User: The target is the HK97 gp10 family phage protein from Gemella.

Target sequence: MSNIISIGISDFGLQEYLETYPLKVHIIADKAAYKAAKEGRALLLVTSPVKSGRYARGWSVRNNTTVASGIEYVVHNKNSPYSVHLLEDGHEMFIRGVYTGKRVAGIPHFEKAKEKAGDLFEQYFDDGLRSLD

Starting nanobody, numbered sequentially along the chain: QVQLVESGGGLVQAGGSLRLSCAASGFTHPIIAAWWYRQAPGKEREWVAAITMGIGDTWYADSVKGRFTISRDNAKNTVYLQMNSLKPEDTAVYYCNVYVDPSPEDIEDYWGQGTQVTVSA

Modelled complex:
Amino acid sequence: MSNIISIGISDFGLQEYLETYPLKVHIIADKAAYKAAKEGRALLLVTSPVKSGRYARGWSVRNNTTVASGIEYVVHNKNSPYSVHLLEDGHEMFIRGVYTGKRVAGIPHFEKAKEKAGDLFEQYFDDGLRSLD
Amino acid sequence: QVQLVESGGGLVQAGGSLRLSCAASGFTHPIIAAWWYRQAPGKEREWVAAITMGIGDTWYADSVKGRFTISRDNAKNTVYLQMNSLKPEDTAVYYCNVYVDPSPEDIEDYWGQGTQVTVSA
Repeated sequence: MSNIISIGISDFGLQEYLETYPLKVHIIADKAAYKAAKEGRALLLVTSPVKSGRYARGWSVRNNTTVASGIEYVVHNKNSPYSVHLLEDGHEMFIRGVYTGKRVAGIPHFEKAKEKAGDLFEQYFDDGLRSLD
Repeated sequence: QVQLVESGGGLVQAGGSLRLSCAASGFTHPIIAAWWYRQAPGKEREWVAAITMGIGDTWYADSVKGRFTISRDNAKNTVYLQMNSLKPEDTAVYYCNVYVDPSPEDIEDYWGQGTQVTVSA
């Protein structure tokens, strides 16, 4: 069961930049991941079956960056009645209970938000890298 | 102080058009998502349209699809609802609801006071 969107550095071919600009690349990736996570949260707000009140206010961005994971931001719902805490570190989990509503969105809306947030991360990261000289 | 001011309501004949505005002022953080809701006399409040302020994706209730268009102007911190082909069933008080994120873990929402739309036969 998945109830999060995870956005972070994985396999982007960063080694040449890291060798030349290690601090700047980390800052760029952190900013890009945070910005993409916030956009993913906005998409979840507008696609939630309950678009007001406590549930909508529960969409949160958590910085999950560790030495092991690298930069990672997680979008989750802290007010979900089905709990949004992961049984495991949640790189591959989806919010199942959030998308049970047939009137607004099902699982495809959550998956669409995840896909869009990933695309935005790549865009923001690429834009940041192009500003390096 | 934080204010949301709806405007653009009024009386219009069936088949006509109106454009509602929701102007936000005094916010220290950007609006991240916005909704229009409406409430007709004796009925429950219902959502009409929603937009993400960043990327601009939109969603509509089935009863208004093809007739209403939500949009935003981030420079003016304003959300719009273009209402075309109006029907008497669209008569309601229309409310703007916005969300801001003052911190990564928290979201706050705000409501306007509403603007009356009346559609005569």

All structures and binding changes here are computed predictions, not observations.

What happens with valine in place of the binder's Ile55 and proline in place of Ser103?

Reply: This mutant is predicted to weaken binding. In the baseline, Ile55 in CDR2 rests against the target's Lys116 and Leu120, while Ser103 in CDR3 grazes its Arg41. The mutant has no reliable modelled position on the target, so neither substitution can be singled out.

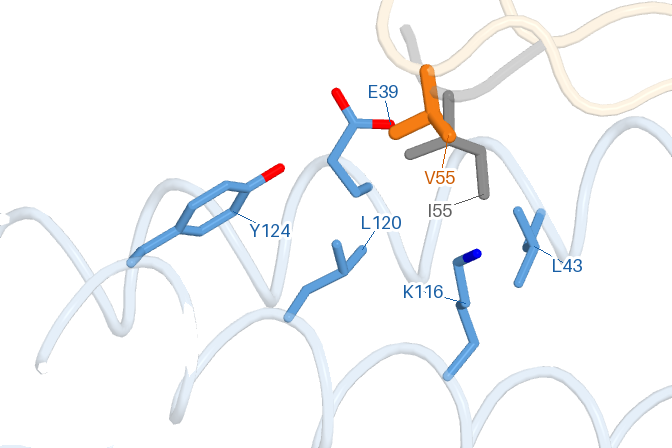
Valine in place of Ile55 near the target's Lys116 and Leu120, with the old side chain gray, the new one orange and target residues blue. Dashes in these pictures mark polar contacts in a single prediction; a bond that most other predictions lack is treated as absent in the text.

User: What about proline in place of Ile55, with glutamate in place of Asp101?

Reply: The pair is predicted to be harmful. Asp101 in CDR3 forms salt bridges with the target's Lys38 and Arg41. Glutamate keeps the charge but reaches farther, and proline constrains the CDR2 backbone. Either might disturb the fit, but the mutant's placement is too uncertain to tell.

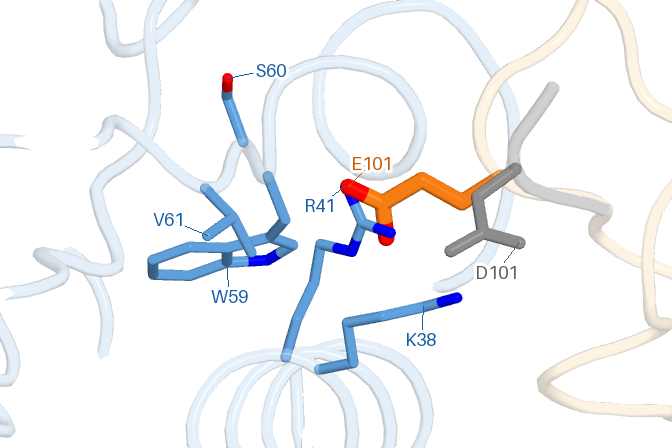
Glutamate in place of Asp101, overlaid on the baseline's pose near the target's Lys38 and Arg41.

User: And asparagine in place of Gly54, with phenylalanine in place of Trp59?

Reply: This mutant comes out ahead in the prediction and becomes the baseline. In CDR2, Gly54 hardly reaches the target's Glu39, whereas asparagine's amide hydrogen-bonds to it. The smaller ring at 59 keeps the target's Val46 and Thr47 and trades His109 for the hydrophobic Leu43. The binder's Asp57 also gains a salt bridge to the target's Lys116. Either substitution could be responsible.

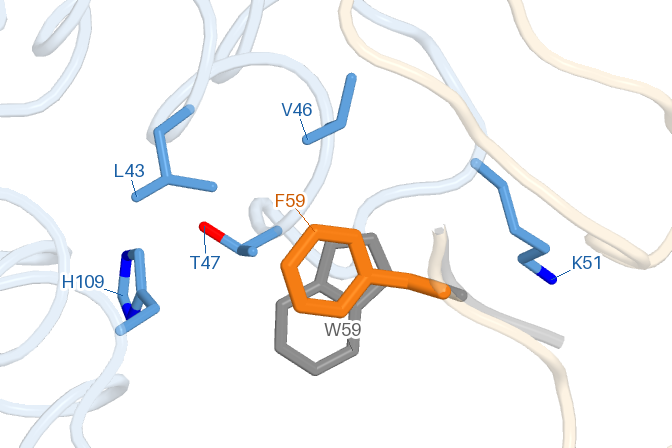
Phenylalanine in place of Trp59, with the target's Leu43, Val46, Thr47 and His109.

User: How does histidine in place of Asn54 fare, with valine in place of Ile55?

Reply: Predicted binding is about the same, so the baseline stays. Histidine lies against the target's Glu39 without asparagine's hydrogen bond, and valine touches Glu39 as Ile55 does in this baseline. That bond therefore seems dispensable.

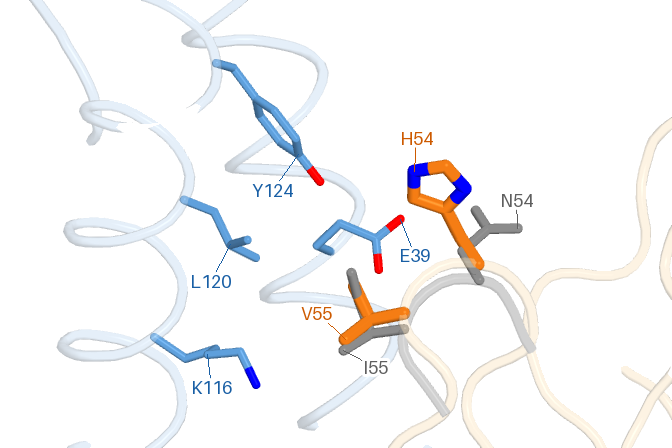
Histidine in place of Asn54 and valine in place of Ile55, near the target's Glu39.

User: What if it is glutamine in place of Asn54 and histidine in place of Ile55?

Reply: That mutant is expected to be a weaker binder. Glutamine touches the target's Glu39 without hydrogen-bonding, His55 meets Glu39 and Leu120, and the binder's Asp57 gains contact with the target's Leu43. Since losing the bond is tolerated with His54, a polar ring beside Leu120 may be the problem, though glutamine could contribute.

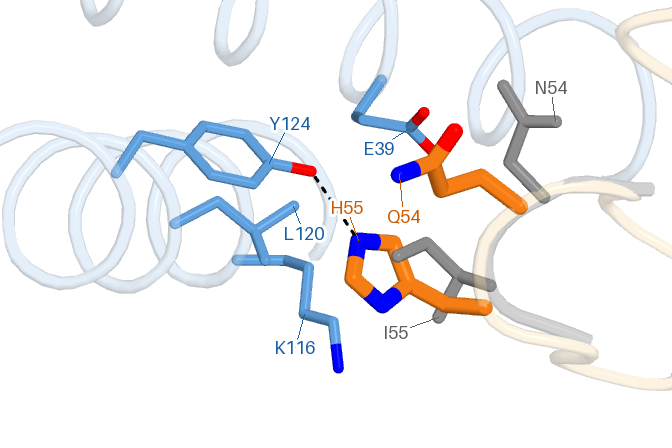
Glutamine in place of Asn54 and histidine in place of Ile55, near the target's Glu39 and Leu120.

User: What about tryptophan in place of both Tyr99 and Glu105 in CDR3?

Reply: The prediction puts this mutant far behind. Tyr99 sits against the target's Leu45 and Ala56, and Glu105 makes backbone hydrogen bonds with its Ser60 and Lys78. With both bulky rings present, no dependable binding arrangement emerges, leaving the cause open.

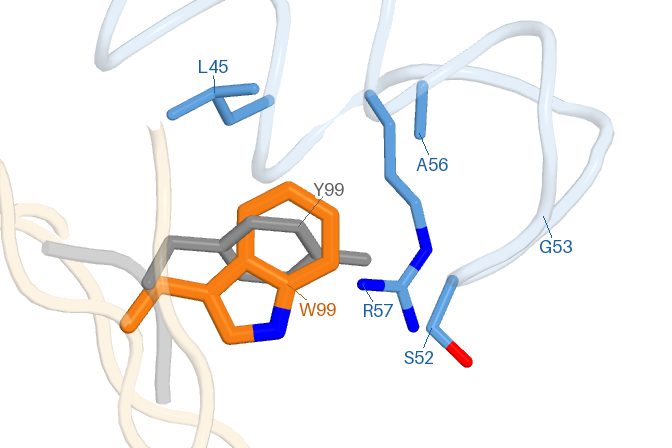
Tryptophan in place of Tyr99, near the target's Leu45, Ala56 and Arg57.

User: And tryptophan in place of Tyr99, with phenylalanine in place of Ile32?

Reply: This pair is predicted to strengthen binding and is carried forward. In CDR1, Phe32 keeps isoleucine's contact with the target's Leu45 and adds Ala42. Trp99 keeps Leu45 and Ala56 and reaches Arg57. The binder's Ala33, Trp35 and Ile107 lose touch with Leu45, so the larger rings may be taking over that hydrophobic surface. Their separate effects are unknown, but the previous setback now looks more likely to come from Trp105.

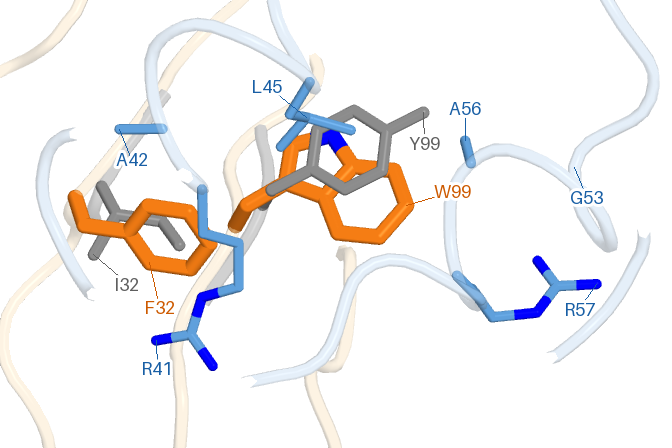
Phenylalanine in place of Ile32 and tryptophan in place of Tyr99, with the target's Ala42, Leu45, Ala56 and Arg57.

User: What does methionine in place of Trp35 do?

Reply: It is predicted to be helpful, and joins the baseline. Trp35 in CDR1 contacts only the target's Val46, while methionine reaches Leu45, Val46 and Lys51. A flexible hydrophobic chain probably follows this surface better than a broad, rigid ring.

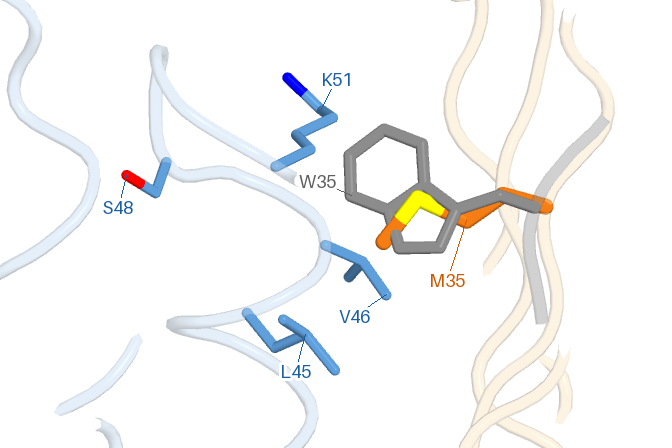
Methionine in place of Trp35, with the target's Leu45, Val46 and Lys51.

User: What about isoleucine in place of Thr52 and aspartate in place of Glu105?

Reply: The mutant comes out behind in the prediction. In CDR2, Ile52 adds the target's Leu43 to threonine's contacts with Ala42 and Val46, but Asp105 keeps only the backbone hydrogen bond with Lys78, losing Ser60. The binder's framework Tyr37 also loses its hydrogen bond to the backbone of the target's Lys51, while Trp99 and Pro104 part from the target's Ala56 and Tyr34, respectively. These losses may outweigh the added packing.

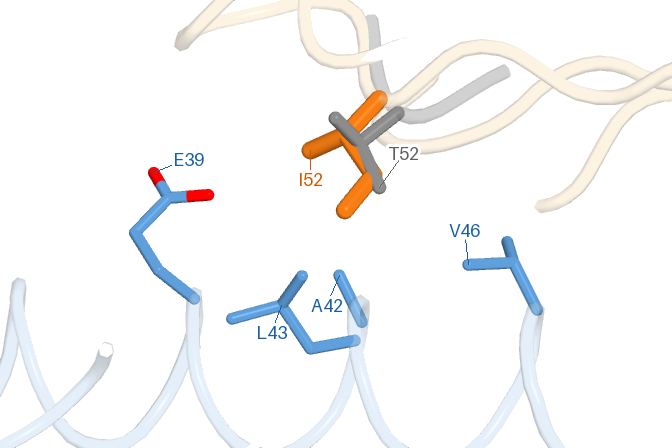
Isoleucine in place of Thr52, with the target's Ala42, Leu43 and Val46.

User: And valine in place of Ile55 on its own?

Reply: It is predicted to be harmless but no improvement, so Ile55 stays. Both side chains touch the target's Glu39 and Leu120. This casts suspicion on Pro103 in the first mutant, although the baseline has changed since.

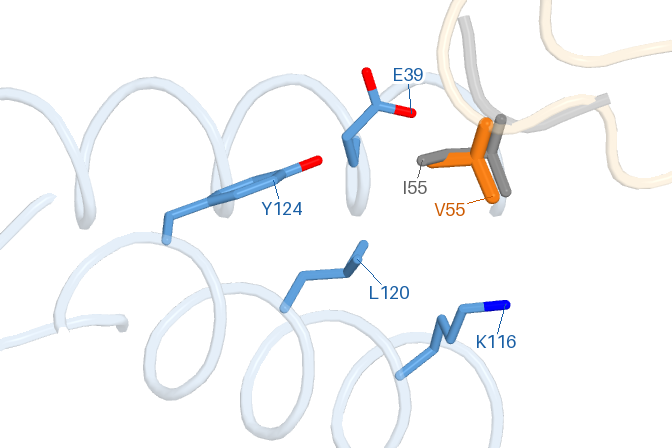
Valine in place of Ile55, near the target's Glu39 and Leu120.

User: How about valine in place of Pro104, with glutamine in place of Glu105?

Reply: This is expected to be a much weaker binder. Val104 retains proline's packing against the target's Tyr34 and backbone hydrogen bonds with Arg41 and Val61, and adds contacts with Lys38, Ser60 and Val61. Gln105 keeps its bond with Lys78 but loses Ser60. The binder's Asn54 gains packing against the target's Glu39, while Tyr37 loses its hydrogen bond. The contacts hardly explain so large a drop; losing proline's rigidity or the negative charge near Lys78 might.

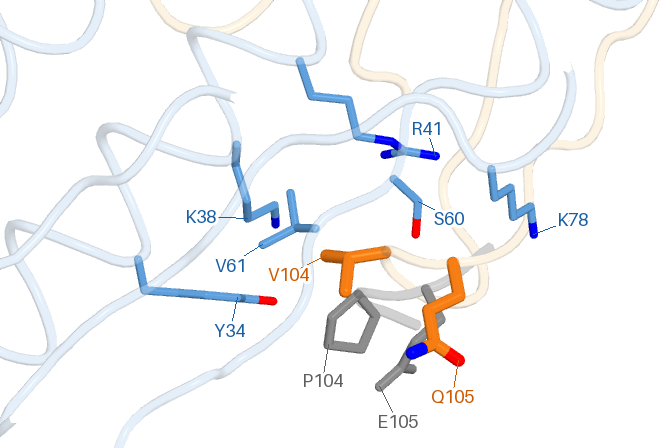
Valine in place of Pro104 and glutamine in place of Glu105, with the target's Tyr34, Ser60, Val61 and Lys78.

User: What about isoleucine in place of Thr52, with glutamine in place of Asp109?

Reply: The prediction is essentially unchanged, and neither is kept. Ile52 again reaches the target's Leu43, while the binder's Phe59 loses that contact and Tyr37 loses its hydrogen bond. In CDR3, Gln109 gives up aspartate's salt bridge to the target's Arg57 and only brushes Ser52, Gly53 and Arg57. That bridge appears nonessential, at least in this combination.

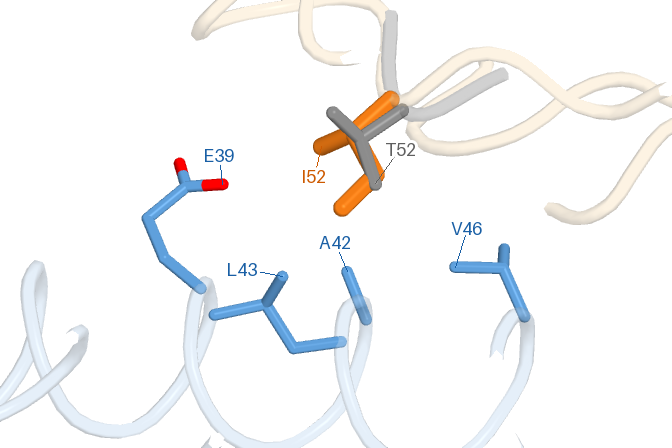
Isoleucine in place of Thr52, near the target's Glu39, Ala42, Leu43 and Val46.

User: And isoleucine in place of Thr52 alone?

Reply: Alone, it is predicted to weaken binding. It adds the target's Leu43 to Ala42 and Val46, but the binder's Tyr37 and Trp99 lose their respective links to the target's Lys51 and Ala56. The larger side chain may shift the binder, although the neutral result alongside Gln109 suggests the cost depends on context.

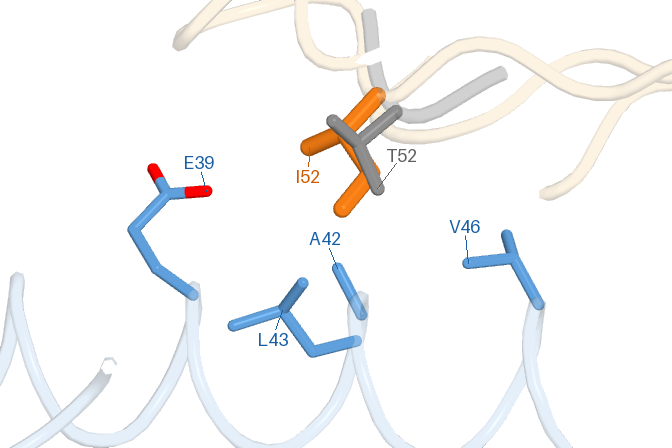
Isoleucine in place of Thr52, beside the target's Ala42, Leu43 and Val46.

User: What happens with valine in place of Trp99?

Reply: It is predicted to be very harmful. Valine keeps the target's Leu45 but no longer reaches Ala56 or Arg57. The binder's Asn97 and Asp109 pick up contacts with Arg57, yet Met35 loses the target's Val46 and Tyr37 loses its hydrogen bond. A large ring seems necessary to span this patch.

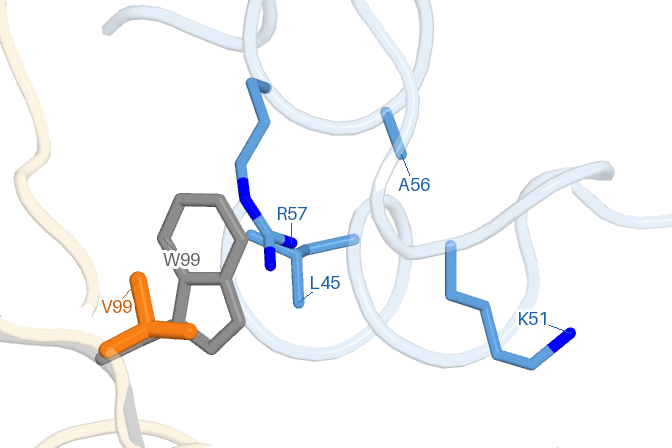
Valine in place of Trp99, with the target's Leu45, Ala56 and Arg57.

User: What about isoleucine in place of Thr52, with valine in place of Pro102?

Reply: Predicted binding holds about level, so the baseline stands. Neither residue at 102 in CDR3 touches the target consistently. Ile52 again gains the target's Leu43 as the binder's Phe59 loses it. The binder's Ser103 gains a backbone hydrogen bond with the target's Arg41, while Asp101 stops packing against it. These exchanges may roughly cancel.

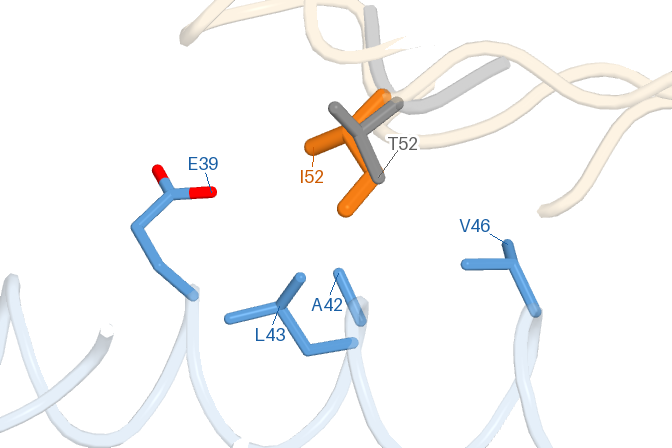
Isoleucine in place of Thr52, with the target's Ala42, Leu43 and Val46 nearby.

User: And leucine in place of Ile55?

Reply: It makes little predicted difference and is not kept. Leucine touches the target's Glu39 and Leu120 as isoleucine does, though the binder's Asp57 loses its salt bridge to the target's Lys116. Position 55 seems to accept several aliphatic shapes.

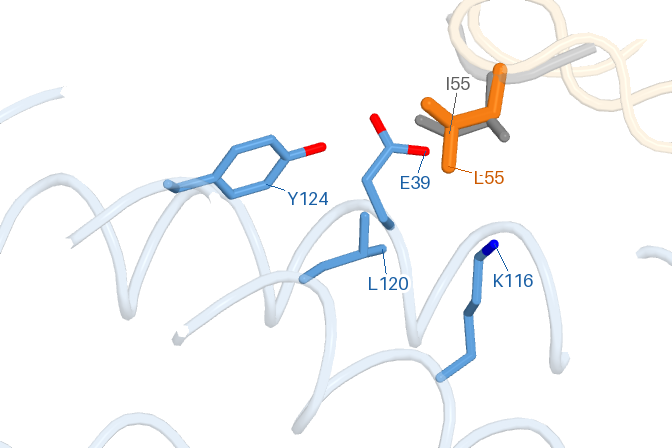
Leucine in place of Ile55, near the target's Glu39, Lys116 and Leu120.

User: Which design is best overall?

Reply: The baseline carrying Phe32, Met35, Asn54, Phe59 and Trp99. It is predicted to bind far more strongly than the starting nanobody, with a confidently modelled interface.

Final sequence: QVQLVESGGGLVQAGGSLRLSCAASGFTHPIFAAMWYRQAPGKEREWVAAITMNIGDTFYADSVKGRFTISRDNAKNTVYLQMNSLKPEDTAVYYCNVWVDPSPEDIEDYWGQGTQVTVSA

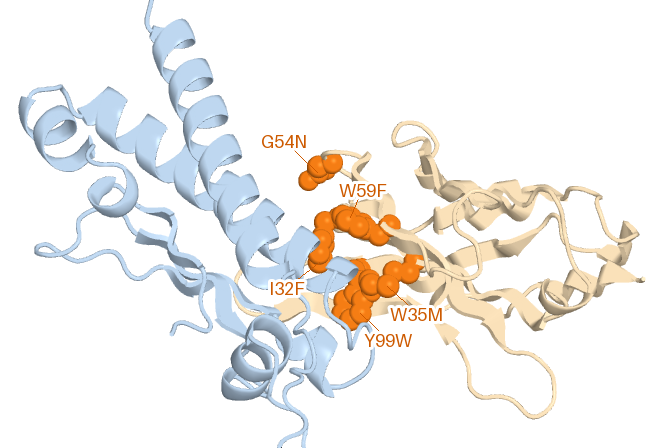
The final complex, with the target pale blue, the binder pale orange and side chains that differ from the start as orange spheres.

User: What does this target want from a binder?

Reply: The predictions favor hydrophobic coverage of the target's helix bearing Ala42, Leu43, Leu45 and Val46. The clearest preferences on the binder are a large aromatic at 99, extending to the target's Ala56 and Arg57, and flexible methionine at 35. Phenylalanines at 32 and 59 and asparagine at 54 also suit the site, though each arrives with a partner substitution. Position 55 takes isoleucine, valine or leucine beside the target's Leu120.

In CDR3, the predictions favor keeping Pro104 and Glu105, whose backbone hydrogen bonds tie the loop to the target's Ser60, Val61 and Lys78. The binder's Asp101 and Asp106 complement the target's Arg41 and Lys78, while the salt bridges from Asp57 and Asp109 appear less important.

They argue against a small side chain at 99 and against isoleucine for Thr52, which is neutral at best despite its extra contact. Proline at 55 or 103, histidine at 55, and replacements at 101, 104 or 105 also look risky, though these appear only in paired substitutions.